# Reading a nanobody interface, side chain by side chain

Our target is a protein from Cytophagales that contains a helix-turn-helix (HTH) domain. The site that concerns us is mostly helical and mixes nonpolar side chains with charged ones.

Here is the target: MDFITYATRLEYLIDLARKDKIPSPHILGKKFECSERTVRRMINVLRDKGFVIKYDAKNQKYSCLKS

And here is our starting binder, a nanobody: EVQLVESGGGLVQPGGSLTLSCAASGSDGIIGVMAWYRQAPGKKRELVAGIVLGILTRYMDSVKGRFTISRDNAKNSVYLQMNSLRAEDTAVYYCAAVDYRRGTSYEYWGQGTLVTVSS

Predicted structure:
Amino acid sequence: MDFITYATRLEYLIDLARKDKIPSPHILGKKFECSERTVRRMINVLRDKGFVIKYDAKNQKYSCLKS
Amino acid sequence: EVQLVESGGGLVQPGGSLTLSCAASGSDGIIGVMAWYRQAPGKKRELVAGIVLGILTRYMDSVKGRFTISRDNAKNSVYLQMNSLRAEDTAVYYCAAVDYRRGTSYEYWGQGTLVTVSS
Repeated sequence: MDFITYATRLEYLIDLARKDKIPSPHILGKKFECSERTVRRMINVLRDKGFVIKYDAKNQKYSCLKS
Repeated sequence: EVQLVESGGGLVQPGGSLTLSCAASGSDGIIGVMAWYRQAPGKKRELVAGIVLGILTRYMDSVKGRFTISRDNAKNSVYLQMNSLRAEDTAVYYCAAVDYRRGTSYEYWGQGTLVTVSS
């Protein structure tokens, strides 16, 4: 993946995390034209950087806590 | 509107060092993505180094261990420390930024600064 494309997607996710508005991996996978596994890896990058992001598998929804 | 101004280019001997600076103005916040690209004569522009949120870095293989990207969030500035310079590092170096706001990303480029590595 090109650096600007990766960095733009990551910045987009960070903006959504700050607003507690990260959509499901399915929606993000369609938006980024990538697999849901790739989406989850990008979410894990945010977790590694200190974002507290929980995933509710029943509702396929992320929730983000201020850290 | 964001404007990027590069500085620090010049003529240097092989094995020498230079520090490039890129100052961003016109942003009302911290720009999350900044990078250095370069373009040598007859070649395509290529990523040299990138930094996301001041903490995630990426380097092209040929500059790893010689170049260091860093940023100063207070000044909205990014730097490229270039050590152990080689003739193949001769190029115009461009600063790039991606400013993501309100669901839209905006890509900005500076005018470039020339680095010449020659005896």

We number each chain sequentially, without an antibody numbering scheme. The target's site runs along a helical stretch from F3 to R18 and also takes in V45, K49 and the loop residue F51.

Every structure and outcome here comes from a prediction model rather than a measurement, and real binding may differ. At each step, we edit the best design so far and compare the result against it.

## CDR2 and its neighbor CDR1

We begin with G50E, in the binder's CDR2. Its predicted effect on binding is unfavorable. Glycine has no side chain, so glutamate brings both bulk and negative charge. Neither the starting design nor this variant can be placed reliably on the target, so contacts cannot tell us which matters. We keep the glycine.

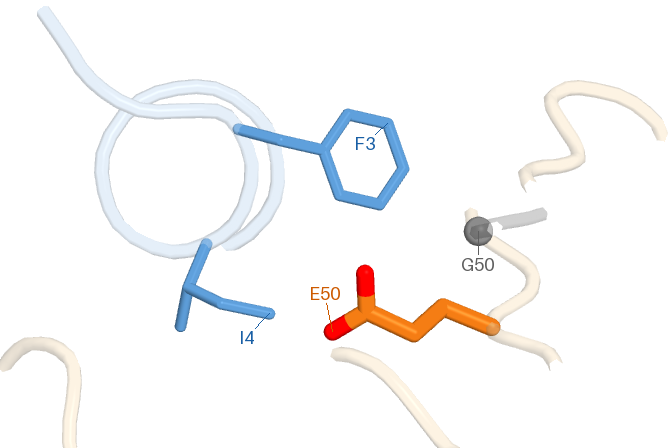
Here is G50E beside target F3 and I4, with the old side chain in gray, the new one in orange and the target's residues in blue. These views use one predicted model apiece and draw its polar contacts as dashes; the text follows the consensus of the predictions, so the two can differ.

Should we make I55L, further along CDR2, recognition of the target is expected to stay about the same. Leucine is as large and as nonpolar as isoleucine and simply branches at a different carbon. The binding geometry remains uncertain, and we stay with isoleucine.

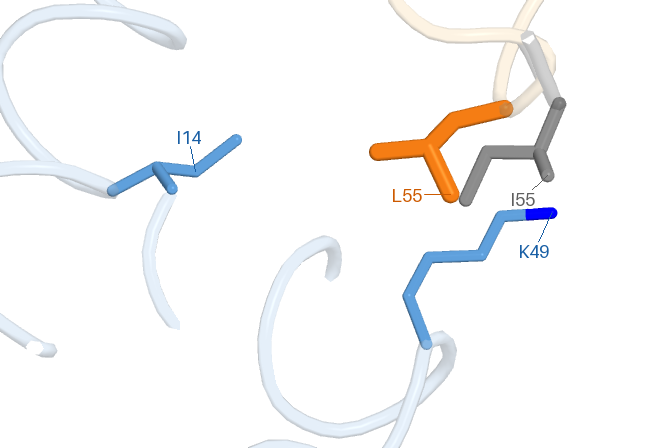
I55L is shown with target I14 and K49.

Introducing A35V into the binder's CDR1 lowers its predicted affinity. Valine branches close to the backbone and needs more room than alanine. Crowding is a possible cause, though we have no dependable pose in which to check it. Alanine stays.

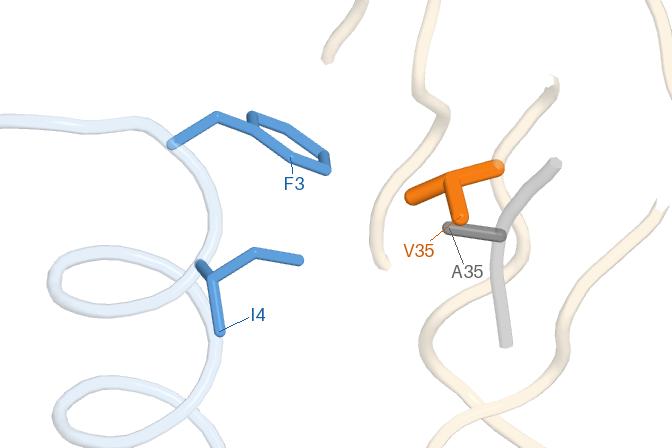
A35V appears alongside target F3 and I4.

If the binder takes G50I and R58Y together, both in CDR2, the complex is predicted to form less readily. One edit puts a branched side chain where there was none, and the other trades a positive charge for an aromatic ring. With the pose unresolved, we cannot divide the blame, and we keep neither.

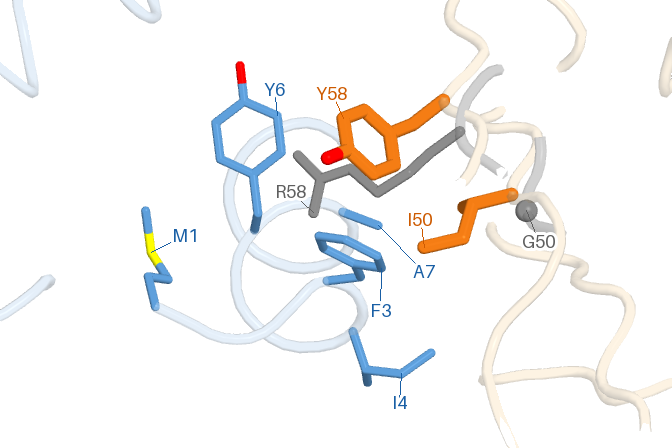
G50I and R58Y are drawn with target M1, F3, I4, Y6 and A7.

What about R58I alone? For this binder, it is roughly neutral for predicted binding. The variant does settle into a definite pose, with I58 against the target's F3 and Y6, rings that suit a nonpolar neighbor. Those contacts bring no clear overall gain, however, so the starting design remains the best design so far.

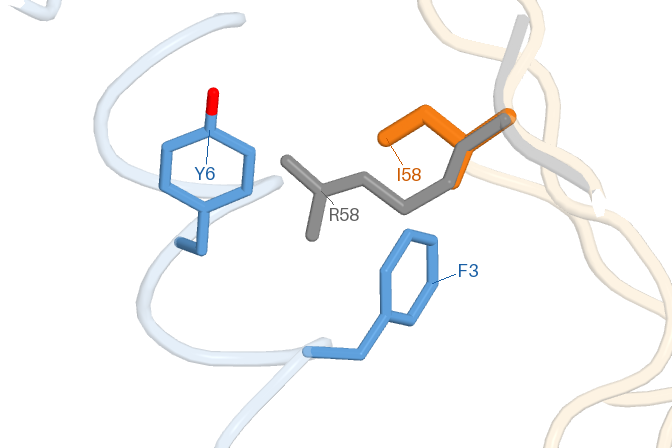
R58I is shown with target F3 and Y6, the old binder overlaid on the new pose.

Back in CDR1, we try A35L, and the computed effect on binding is unfavorable. Again there is no trustworthy pose. Since valine and leucine both fare worse than alanine despite their different shapes, we can infer that this position may have little room to spare.

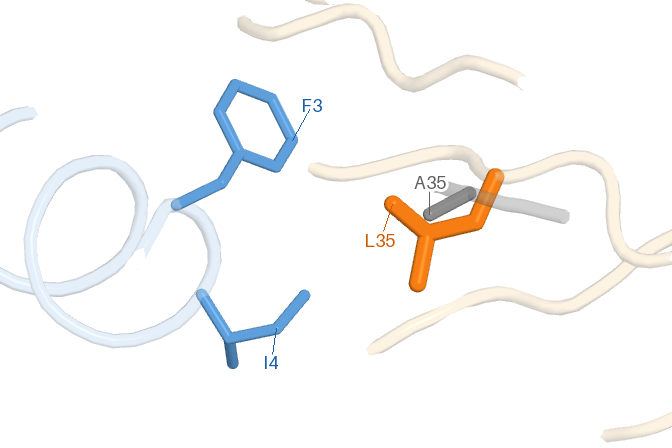
A35L is seen here with target F3 and I4.

Should we combine I55L with R58G in CDR2, recognition is expected to deteriorate. I55L alone makes little difference, so suspicion falls on R58G, which removes a long side chain and loosens the backbone. We have no reliable contacts to confirm that, and we leave the pair behind.

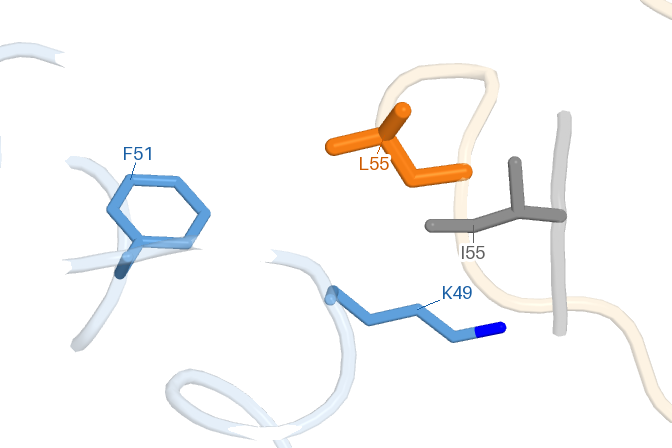
The I55L edit of this pair appears with target K49 and F51.

## The binder's loops along the target's helices

Introducing E107W into CDR3 lowers the binder's predicted affinity. An acidic side chain gives way to a large aromatic one, yet the binder still finds no well-defined position on the target. The cause stays open, but extra nonpolar surface is evidently not enough in itself. We retain E107.

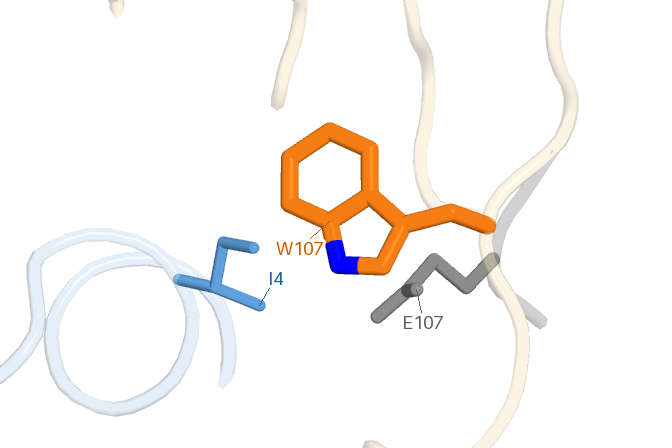
E107W is drawn with target I4.

If the binder undergoes L56F, in CDR2, the complex is predicted to form more readily. With leucine, the pose is uncertain. With phenylalanine it is well defined, and the ring nestles among the target's L10, I14, V45, L46 and K49.

Think about that surface: it is mostly aliphatic, and even lysine offers a long hydrocarbon stem beneath its charge. A broad, rigid ring plausibly covers it better than leucine does and helps anchor the loop. We carry L56F forward in the best design so far.

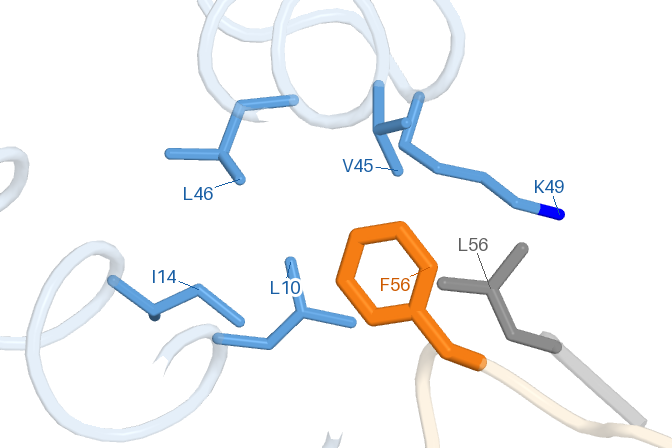
L56F is shown with target L10, I14, V45, L46 and K49.

For this binder, G32Y in CDR1 hinders predicted binding. The glycine only grazes the target's E11, and tyrosine, for all its size, does no more. Meanwhile, the binder's L53 loses its contact with E11. The ring seems to disturb a neighboring loop while adding nothing useful, so we keep G32.

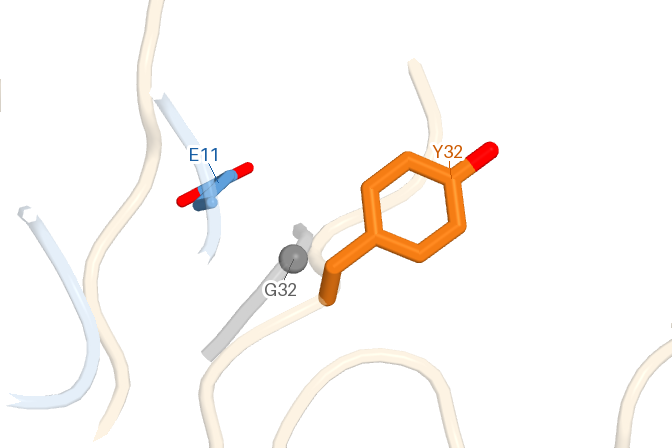
G32Y appears with target E11.

Next comes Y100R, in CDR3, and its predicted effect on binding is favorable. The tyrosine rests against the target's Y12, whereas the arginine lies against the target's E11 and forms a salt bridge with it. Nearby packing shifts too: binder W109 picks up target I4, while binder V52 and V98 lose their packing against target F3 and I4, respectively.

With E11 and D15 a helical turn apart, this part of the target is acidic, and a long, positively charged side chain probably suits it better than a neutral ring. Y100R joins L56F in the best design so far.

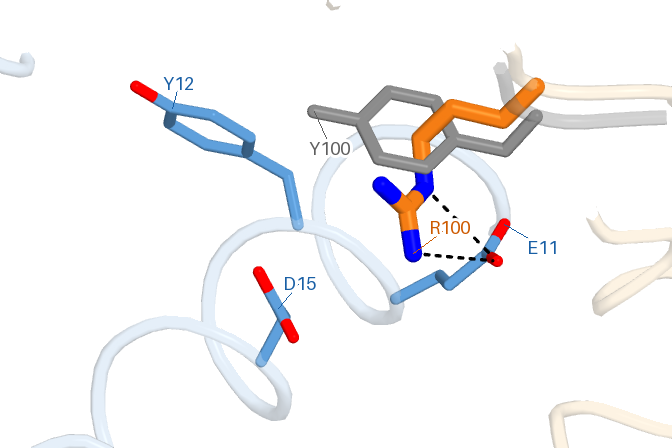
Y100R is drawn with target E11, Y12 and D15.

## CDR2 and CDR3 at the nonpolar surface

Should we make F56W in CDR2 together with T104R in CDR3, recognition is expected to improve. Phenylalanine faces the target's L10, I14, V45, L46 and K49; tryptophan keeps L10 but turns toward the target's aromatic F3 and Y6. Binder I55 now covers target I14 and F51, and binder V33 meets target E11. In exchange, binder R58 lets go of target Y6, and binder W109 of target I4.

Position 104 makes no lasting contact with the target as either threonine or arginine. It is tempting to credit the way W56 and I55 share the nonpolar surface, but the edits arrive together and we cannot separate them. Both go into the best design so far.

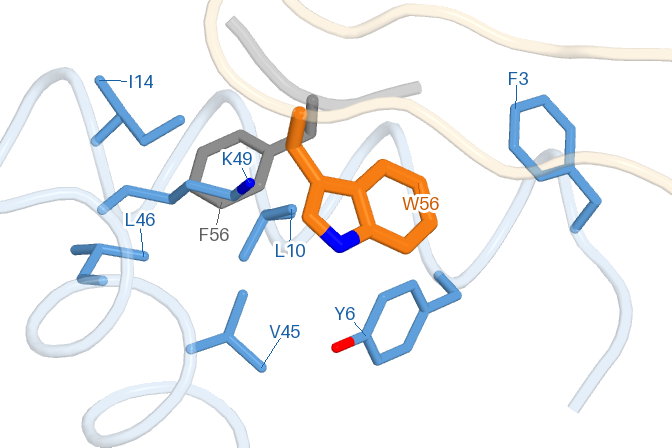
F56W is shown among target F3, Y6, L10, I14, V45, L46 and K49.

Introducing W56F along with S105P, in CDR3, lowers predicted affinity. The ring at 56 leaves the target's F3 and Y6 and returns to its earlier patch, while binder R58 regains target Y6. Proline presses against the target's T8, which serine only brushes.

The result fits a preference for tryptophan, but proline also restricts the backbone and could carry a cost of its own. We hold on to W56 and S105.

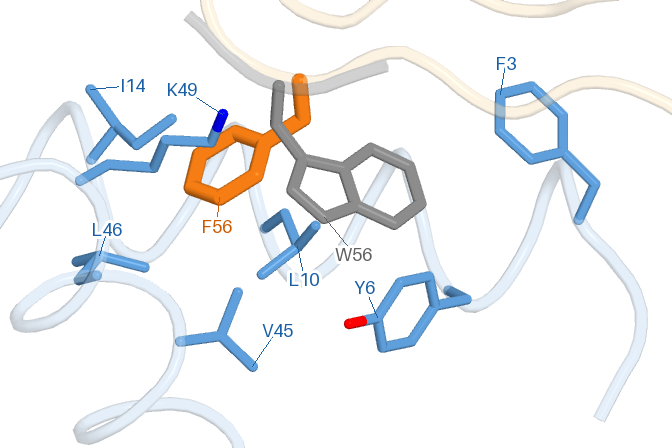
W56F is drawn with target F3, Y6, L10, I14, V45, L46 and K49.

If the binder undergoes V98Q, in CDR3, the complex is predicted to form far less readily. Valine makes only glancing contact with the target's I4 and T8, yet with glutamine the whole pose becomes uncertain. Such light contacts do not explain so large a loss. Perhaps valine supports the shape of CDR3, or perhaps a longer, polar side chain cannot fit beside the target. We keep V98.

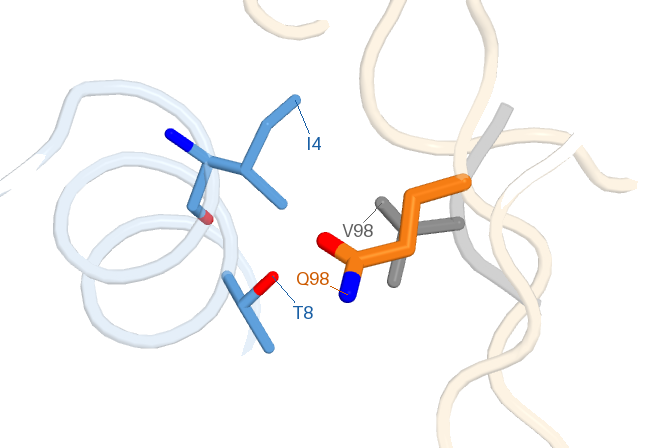
V98Q appears beside target I4 and T8.

For this binder, I55E in CDR2 greatly hinders predicted binding. Isoleucine lies against the target's I14, K49 and F51. Glutamate gives these up for a salt bridge with the target's R18. Next door, binder W56 shifts from target F3 and Y6 to target I14 and K49. Binder R58 picks up target Y6, and binder V33 loses target E11.

So a new salt bridge can come with a much poorer design. Here it apparently cannot repay the lost nonpolar packing and the rearrangement around it. That reading also fits the earlier tolerance of leucine, which preserves the nonpolar character. I55 stays.

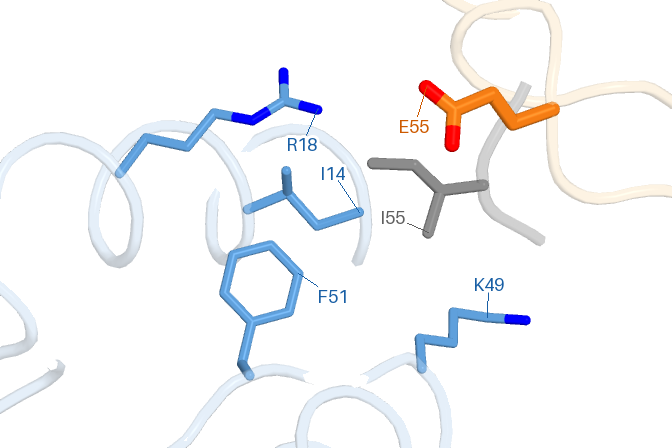
I55E is shown with target I14, R18, K49 and F51.

## CDR1 around the target's E11

Now take V33I in CDR1 with W56Y in CDR2. Their combined effect on predicted binding is about nil. Valine touches the target's A7 and E11, and the longer isoleucine also reaches its F3 and T8. Tyrosine keeps tryptophan's contacts with target Y6 and L10 but trades F3 for V45, and binder V98 settles against target I4.

Both edits conserve the kind of side chain, so each may be harmless, or one may offset the other. The best design so far is unchanged.

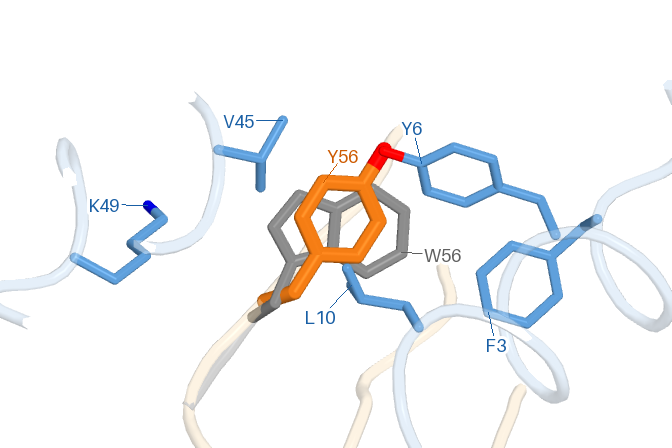
W56Y is drawn with target F3, Y6, L10, V45 and K49.

Should we make G32H in CDR1, recognition is expected to deteriorate sharply. Where glycine hardly reaches the target's E11, histidine leans on it and forms a hydrogen bond, and binder V33 gains target F3. But listen to the price: binder R100 loses its salt bridge to E11, binder L53 loses its packing there, and binder I55 comes away from target I14.

Tyrosine at this position also displaces L53 from E11, which suggests that bulk here interferes with how the other loops meet the helix. We keep the glycine.

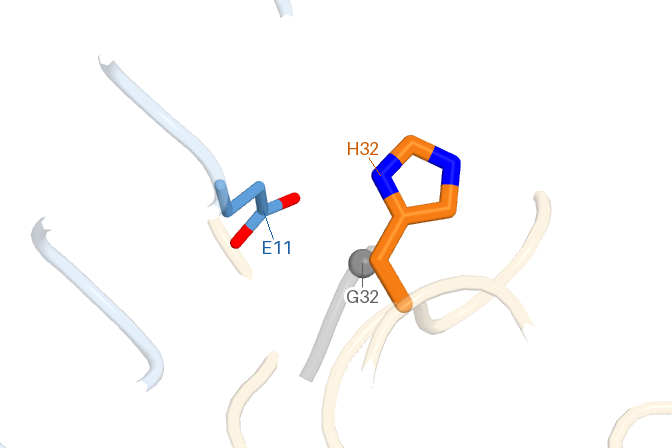
G32H is seen with target E11.

## The interface as a whole

The best design of the series carries L56W, Y100R and T104R relative to the start. Its predicted binding is far better, and its interface is modelled with confidence.

Here is its sequence: EVQLVESGGGLVQPGGSLTLSCAASGSDGIIGVMAWYRQAPGKKRELVAGIVLGIWTRYMDSVKGRFTISRDNAKNSVYLQMNSLRAEDTAVYYCAAVDRRRGRSYEYWGQGTLVTVSS

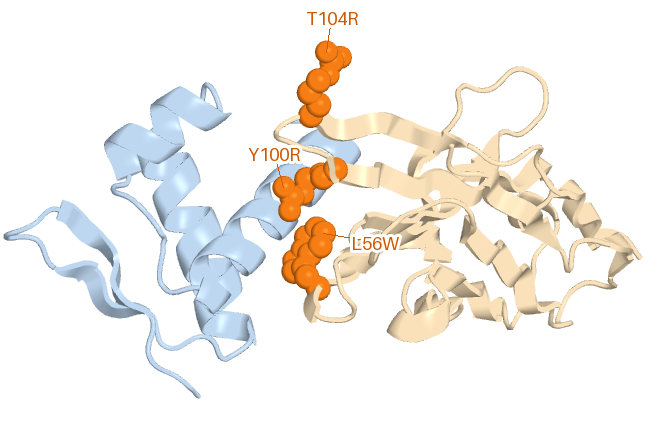
The whole complex is shown with the target in pale blue, the binder in pale orange and the side chains that differ from the start as orange spheres.

So what does this target want? First, the predictions favor nonpolar cover from CDR2. That means an aromatic ring at binder position 56, here tryptophan against target F3, Y6 and L10, and an aliphatic side chain at 55 against target I14, K49 and F51. Around them, binder A35, L47 and R58 meet target F3, while binder Y37 and E107 meet target I4.

Second, they favor a long, positive side chain at binder position 100. In the final model, R100 forms salt bridges with target E11 and D15 and rests on target Y12, while binder V33, V52 and L53 pack around E11. R104 comes along, but its own contribution is unknown.

Finally, the predictions favor restraint at the binder's compact positions: glycine at 32, alanine at 35 and valine at 98, with glycine at 50 also faring better than the replacements tried. They argue against bulk at those positions, against a negative charge at 55, and against gaining a new polar contact at the expense of the packing and charge pairing already in place.